Researcher: How does a nanobody grip a surface where greasy side chains lie among charges of both signs? The target is a Tsi6 domain-containing protein from Bacteroidota.

Its sequence: MYTDLEDNLTKKYYHEIVGKALLQAKEEYERSPDTPMNISFYNQLLDIKKTVIDHNEVYTKDEAYKKYPMAVMITRNFVAEEANIDYANMLKDIVWGISLYPTMIEE

The starting nanobody: QLQLVESGGGLVQAGGSLRLSCTASGSAELMGWFRQGPGKEREFVAYIFVSGGDTYYADSVKGRFTISRDNAKNTLYLQMNSLKSEDTAVYYCAAIRDLSDYDYDVWGKGTRVTVSS

The predicted pose of the binder on its target:
Amino acid sequence: MYTDLEDNLTKKYYHEIVGKALLQAKEEYERSPDTPMNISFYNQLLDIKKTVIDHNEVYTKDEAYKKYPMAVMITRNFVAEEANIDYANMLKDIVWGISLYPTMIEE
Amino acid sequence: QLQLVESGGGLVQAGGSLRLSCTASGSAELMGWFRQGPGKEREFVAYIFVSGGDTYYADSVKGRFTISRDNAKNTLYLQMNSLKSEDTAVYYCAAIRDLSDYDYDVWGKGTRVTVSS
């Protein structure tokens, strides 16, 4: 069961959901390596970790969504399994949180 | 209430072209195309921001498909060139009315595209 980032807006939680999303994106890429969206999500998450978390690069909301389209490439609609809905929500929250990250409290 | 109506689907030979249209009855902040092939899950094709016109494409269609919009007609287009058999799918128009949630909350009924080899 996924807790929305808005309900726990901290750097600690942001790092946690990026880590969880990376694990799932890696597993899905390894399971289906010929599916182009799987590698795209994995690469976008790696880049978010590198730029936003590791290097503290600052992005406006508009810049984040243009650089990381995964939030718009995925939909919660027509998804049967709750775990896949949670993954979609997590990916959307990760991009939504990019512009807020510099102002998040640590814990 | 926003409604989306697709048209332009049909049977086309591999290497051919087809143009899909989607007429919207109201306003949206972002519109896009998804498709669902036989035995597959619905997948992203392309989107366009209504304001500013910025676009993004799935890697599988980049360079072959062009998304565009006629703001005066409130109509979204998908120009599909160099069609392949793997492009066979039902194509769905979708819209995000309010970008605060960033998910597609309005969907068309779809238009079928069949690419024969």

Modeller: It has to cover the nonpolar parts without stranding charges away from water. Every structure and outcome here is a model's prediction, plausible but unmeasured. Numbering is sequential along each chain, not by an antibody scheme, and each trial builds on the best design so far, the incumbent.

Researcher: Binder Tyr102 rests against target Tyr65 and hydrogen-bonds through its backbone to Lys92. Briefly: valine in place of Tyr102, and binding?

Modeller: Impairs it, by prediction. No reliable pose emerges; valine is probably too short to replace the ring.

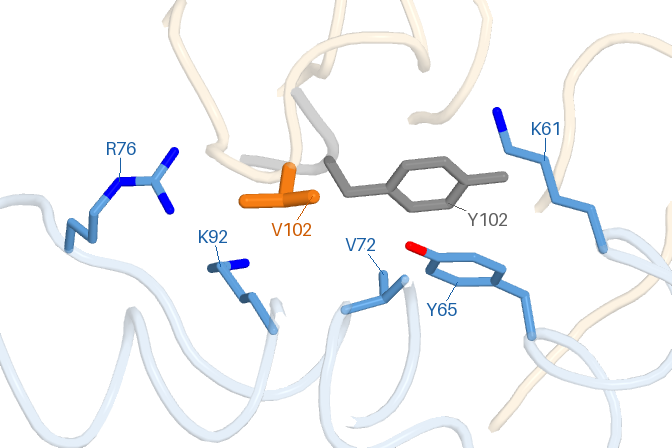
Valine (orange) in place of Tyr102 (gray), overlaid on the earlier pose, with target Lys61, Tyr65, Val72, Arg76 and Lys92 in blue. Dashes in these pictures mark polar contacts in a single prediction; the text follows the consensus of the predictions, so the two can differ.

Researcher: Binder Tyr56 lies against target Pro69 and Met73. Would isoleucine in its place make the binder better?

Modeller: Probably not; it looks far worse. The model cannot place the binder with confidence, suggesting that greasiness alone is insufficient here.

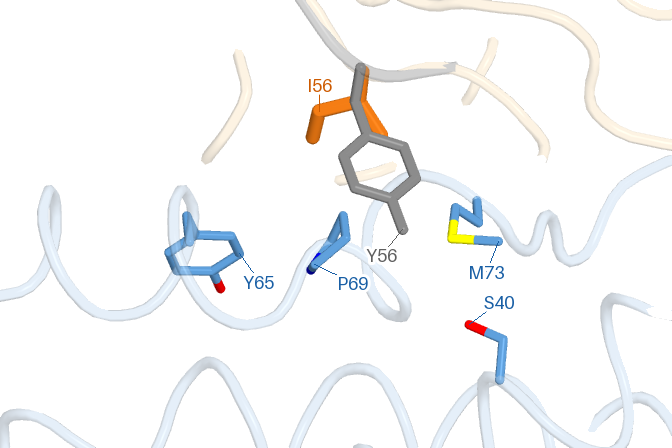
Isoleucine in place of Tyr56, overlaid on the earlier pose, with target Pro69 and Met73.

Researcher: Binder Phe49 has no steady target contact. Would tyrosine in its place tighten or loosen the grip?

Modeller: Tighten it greatly, the model predicts, and this becomes the incumbent. Tyr49 meets target Lys66, the pose shifts, and the backbone of binder Ser100 hydrogen-bonds to target Lys61. The added hydroxyl may suit this polar neighbourhood.

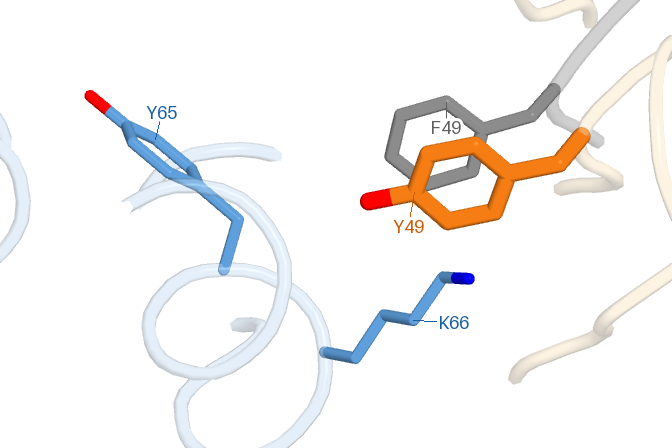
Tyrosine in place of Phe49, with target Tyr65 and Lys66.

Researcher: Binder Leu30 touches target Val72. Isoleucine in its place, and binding?

Modeller: Improves it, as modelled, so the mutation stays. Ile30 still touches Val72, perhaps fitting better with its branch nearer the backbone. Binder Tyr56 leaves target Met73 and gains a hydrogen bond to the backbone of Lys66.

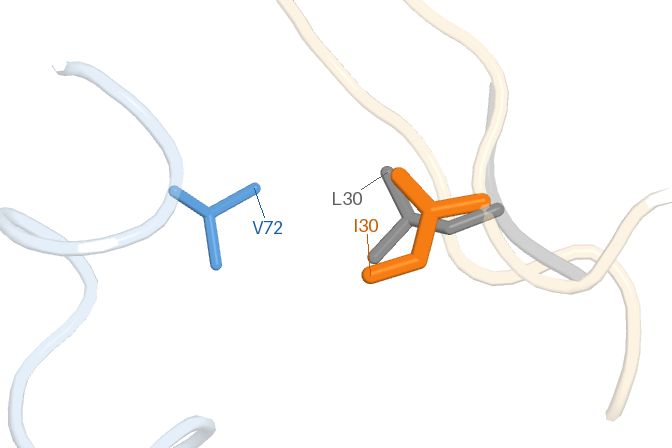
Isoleucine in place of Leu30, with target Val72.

Researcher: Binder Ser100 now only grazes target Lys61. Would glutamate in its place make the binder better?

Modeller: Probably not; it looks about the same, so serine stays. Glu100 hydrogen-bonds to Lys61 through its backbone, which needs no particular side chain.

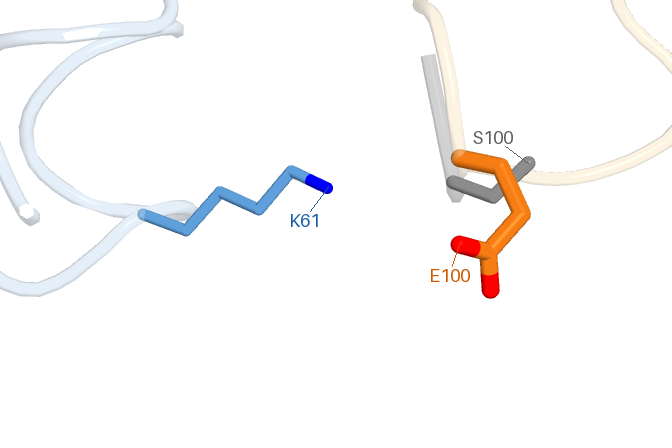
Glutamate in place of Ser100, with target Lys61.

Researcher: Binder Tyr49 leans on target Lys66. Would phenylalanine back in its place tighten or loosen the grip?

Modeller: Loosen it sharply, by prediction. Phe49 touches target Tyr65 and Lys66, but binder Tyr102 loses its packing against target Lys61 and Tyr65. Binder Leu99 trades a backbone hydrogen bond to Lys61 for contact with Tyr65. The hydroxyl may influence how that whole loop sits.

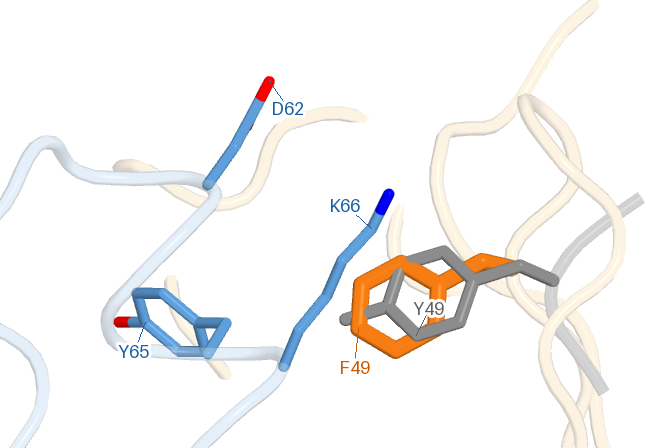
Phenylalanine in place of Tyr49, with target Asp62, Tyr65 and Lys66.

Researcher: Briefly: arginine in place of Tyr49, against that same Lys66?

Modeller: Badly impairs predicted binding, leaving no dependable pose. Losing the ring and putting a positive charge beside lysine could both hurt.

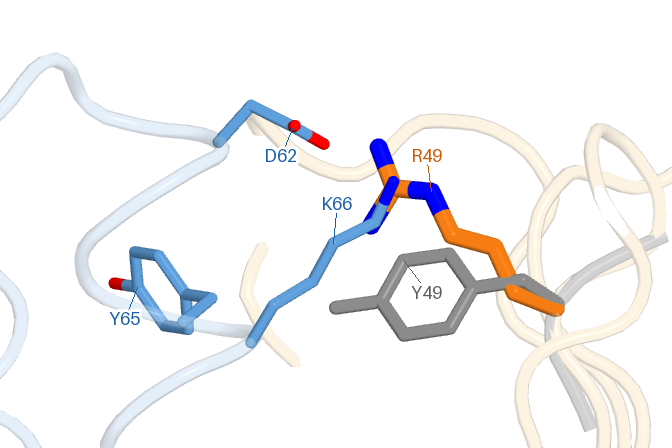
Arginine in place of Tyr49, overlaid on the earlier pose, with target Asp62, Tyr65 and Lys66.

Researcher: Binder Tyr56 now touches target Lys66 and Pro69 and hydrogen-bonds to the lysine's backbone. Would isoleucine in its place improve this incumbent?

Modeller: Probably not; again it looks far worse, with the pose uncertain. Isoleucine offers neither a flat face nor a hydroxyl, which may be why.

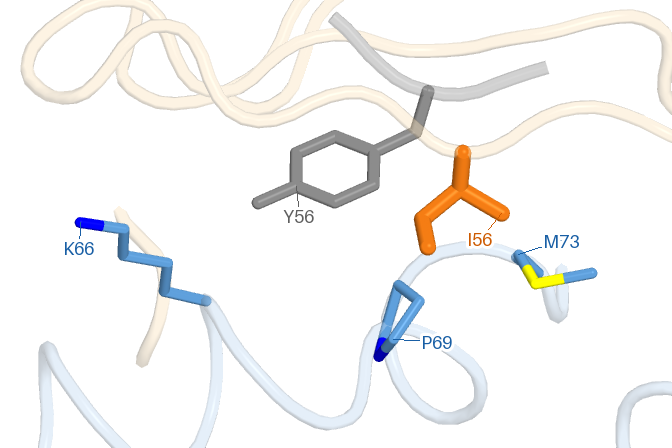
Isoleucine in place of Tyr56, with target Lys66, Pro69 and Met73.

Researcher: Would arginine in place of Ser100, which brushes target Lys61, tighten or loosen the grip?

Modeller: Loosen it greatly, the model says. Arg100 forms a salt bridge with target Glu6, but binder Leu99 loses its backbone bond to Lys61, and binder Trp107 leaves target Thr75. Reaching the new partner may pull other contacts apart.

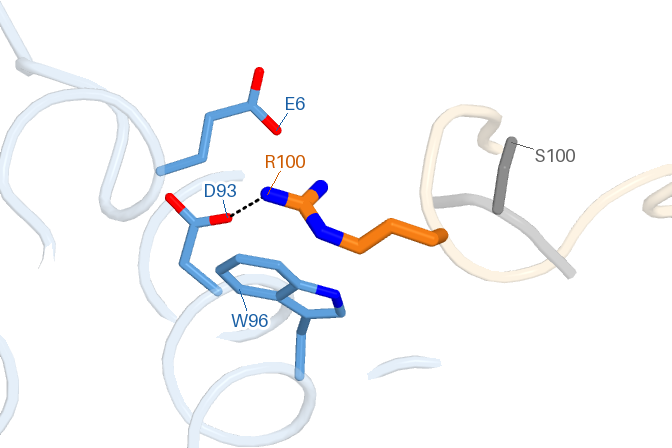
Arginine in place of Ser100, with the old binder overlaid on the new pose beside target Glu6, Asp93 and Trp96.

Researcher: Binder Tyr47 covers target Pro69 and Val72. Valine in its place, and binding?

Modeller: Impairs it, as computed. Val47 keeps only Val72, and the pose shifts. Binder Tyr49 gains contacts with target Tyr65, but binder Asp54, Tyr56 and Leu99 lose polar links, and binder Glu29 nears the like charge of target Asp62. The larger ring probably helps set the binder's angle.

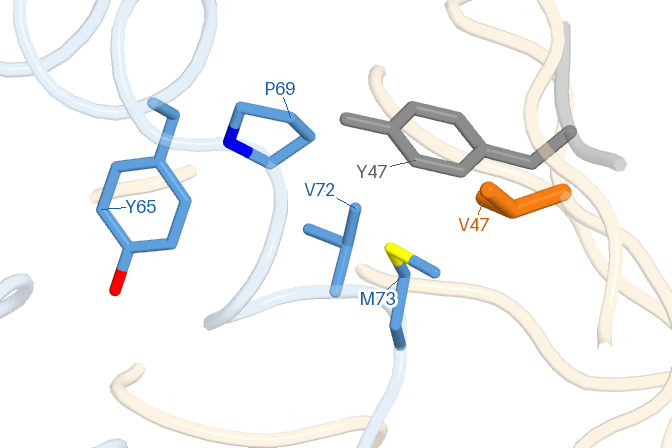
Valine in place of Tyr47, with target Tyr65, Pro69, Val72 and Met73.

Researcher: Would lysine in place of Tyr56, the ring against target Lys66 and Pro69, make the binder better?

Modeller: Probably not; it looks far worse, and no convincing complex appears. Repulsion from Lys66 may compound the loss of the ring.

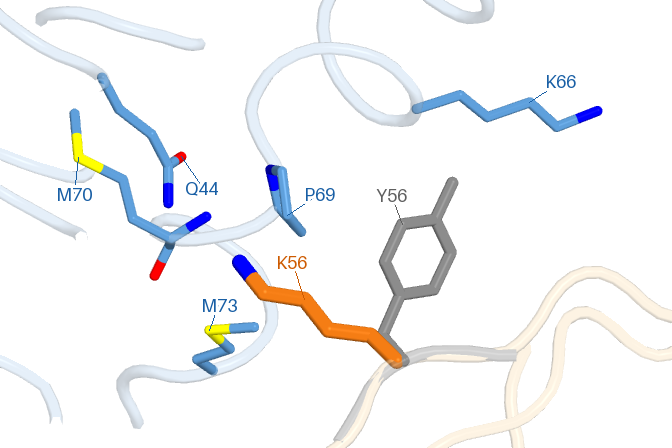
Lysine in place of Tyr56, overlaid on the earlier pose, with target Lys66, Pro69 and Met73.

Researcher: Would lysine in place of Tyr49, also resting on target Lys66, tighten or loosen the grip?

Modeller: A much looser grip is expected. The pose is unresolved, as with arginine, so a flexible positive chain seems a poor substitute for this tyrosine.

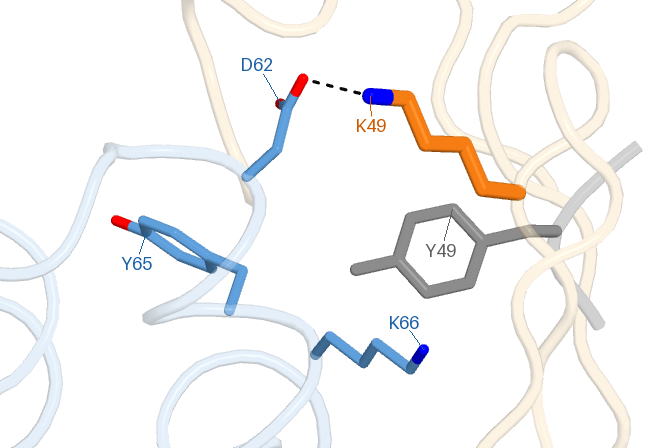
Lysine in place of Tyr49, with target Asp62, Tyr65 and Lys66.

Researcher: Briefly: methionine in place of Tyr56, at its contact with target Lys66 and Pro69?

Modeller: Severely impairs modelled binding, with no trustworthy pose. Methionine is neutral, so the likely problem common to these replacements is the missing ring and hydroxyl.

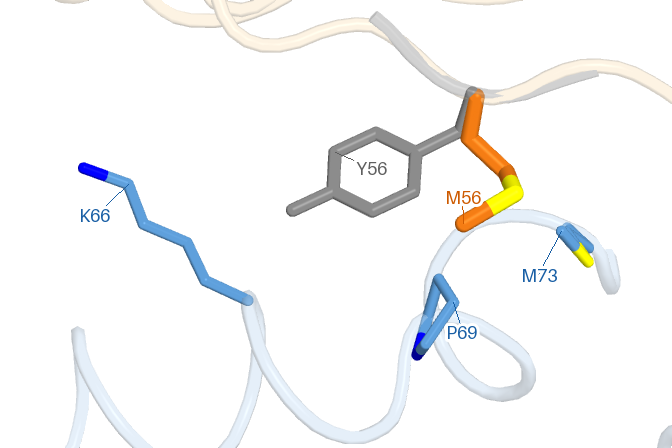
Methionine in place of Tyr56, overlaid on the earlier pose, with target Lys66, Pro69 and Met73.

Researcher: Binder Asp101 pairs with target Arg76 in the starting design but has no steady partner in the incumbent. Would arginine in its place make the binder better?

Modeller: Probably, yes, and it is carried forward. Arg101 forms salt bridges with target Glu6 and Asp93 and lies against Trp96. These gains apparently outweigh its closeness to the positive Arg76 and the loss of binder Leu99's backbone bond to target Lys61.

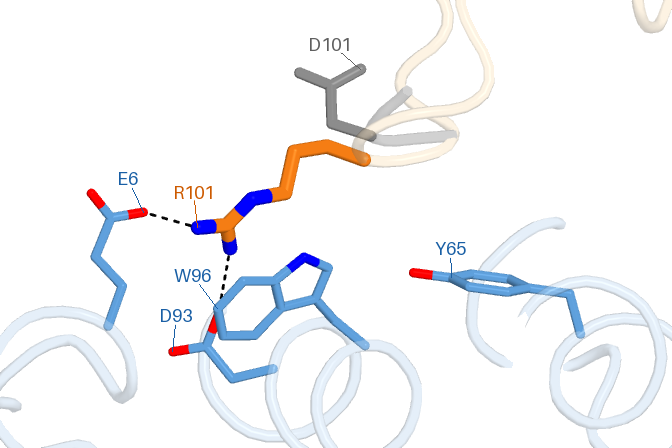
Arginine in place of Asp101, with target Glu6, Tyr65, Asp93 and Trp96.

Researcher: Would lysine in place of Tyr47, over target Pro69 and Val72, tighten or loosen the grip?

Modeller: Loosen it greatly, by prediction, with no clear placement of the binder. That nonpolar patch probably suits a broad ring much better than a charge.

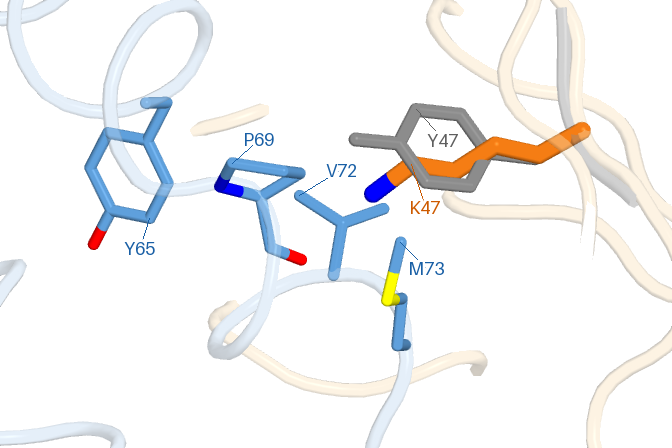
Lysine in place of Tyr47, overlaid on the earlier pose, with target Tyr65, Pro69, Val72 and Met73.

Researcher: Binder Tyr102 now touches target Lys61, Tyr65 and Val72, keeping its backbone bond to Lys92. Methionine in its place, and binding?

Modeller: Impairs it greatly, as modelled. Met102 retains only Tyr65 and the backbone bond. Binder Ser100 loses its bond to Lys61 and binder Arg101 leaves target Trp96, although binder Asp54 and Tyr56 gain packing against target Lys66. The ring plausibly braces its loop.

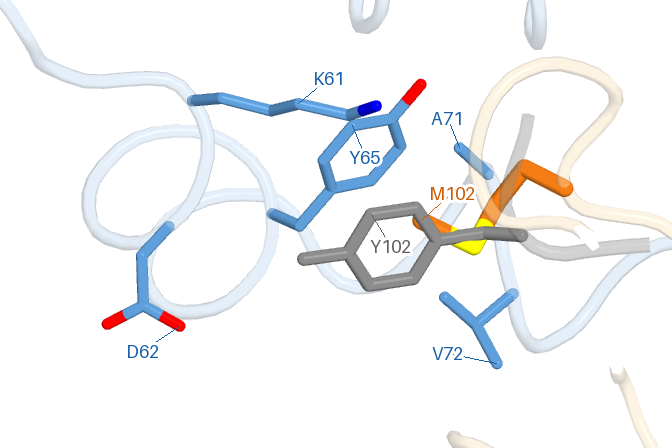
Methionine in place of Tyr102, with target Lys61, Tyr65 and Val72.

Researcher: Which design ranks best overall?

Modeller: The one with isoleucine in place of Leu30, tyrosine in place of Phe49 and arginine in place of Asp101. It is predicted to be far better than the start, with a confidently modelled interface.

Its sequence: QLQLVESGGGLVQAGGSLRLSCTASGSAEIMGWFRQGPGKEREFVAYIYVSGGDTYYADSVKGRFTISRDNAKNTLYLQMNSLKSEDTAVYYCAAIRDLSRYDYDVWGKGTRVTVSS

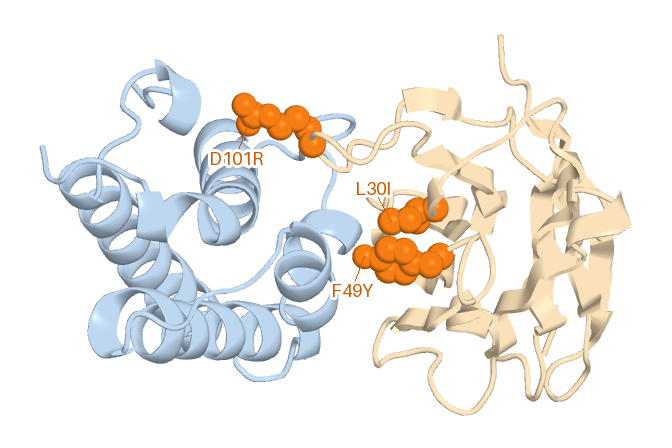
The whole final complex, with the target pale blue, the binder pale orange, and Ile30, Tyr49 and Arg101 as orange spheres.

Researcher: What does this target want from a binder?

Modeller: The predictions favor four binder tyrosines along the target's helical surface: Tyr47 on Pro69 and Val72, Tyr49 on Lys66, Tyr56 on Pro69 and the Lys66 backbone, and Tyr102 among Lys61, Tyr65 and Val72. At binder position 30, isoleucine is preferred to leucine against Val72.

They also favor precisely placed charge. Arginine at binder position 101 reaches target Glu6 and Asp93, whereas position 100 does better with serine or glutamate. Binder Asp54 pairs with target Lys66, and binder Asp103 with target Arg76 and Lys92, though no trial tests those aspartates. The predictions argue against arginine at 100, against removing the hydroxyl at 49, and against trading the interface tyrosines for aliphatic or positively charged side chains.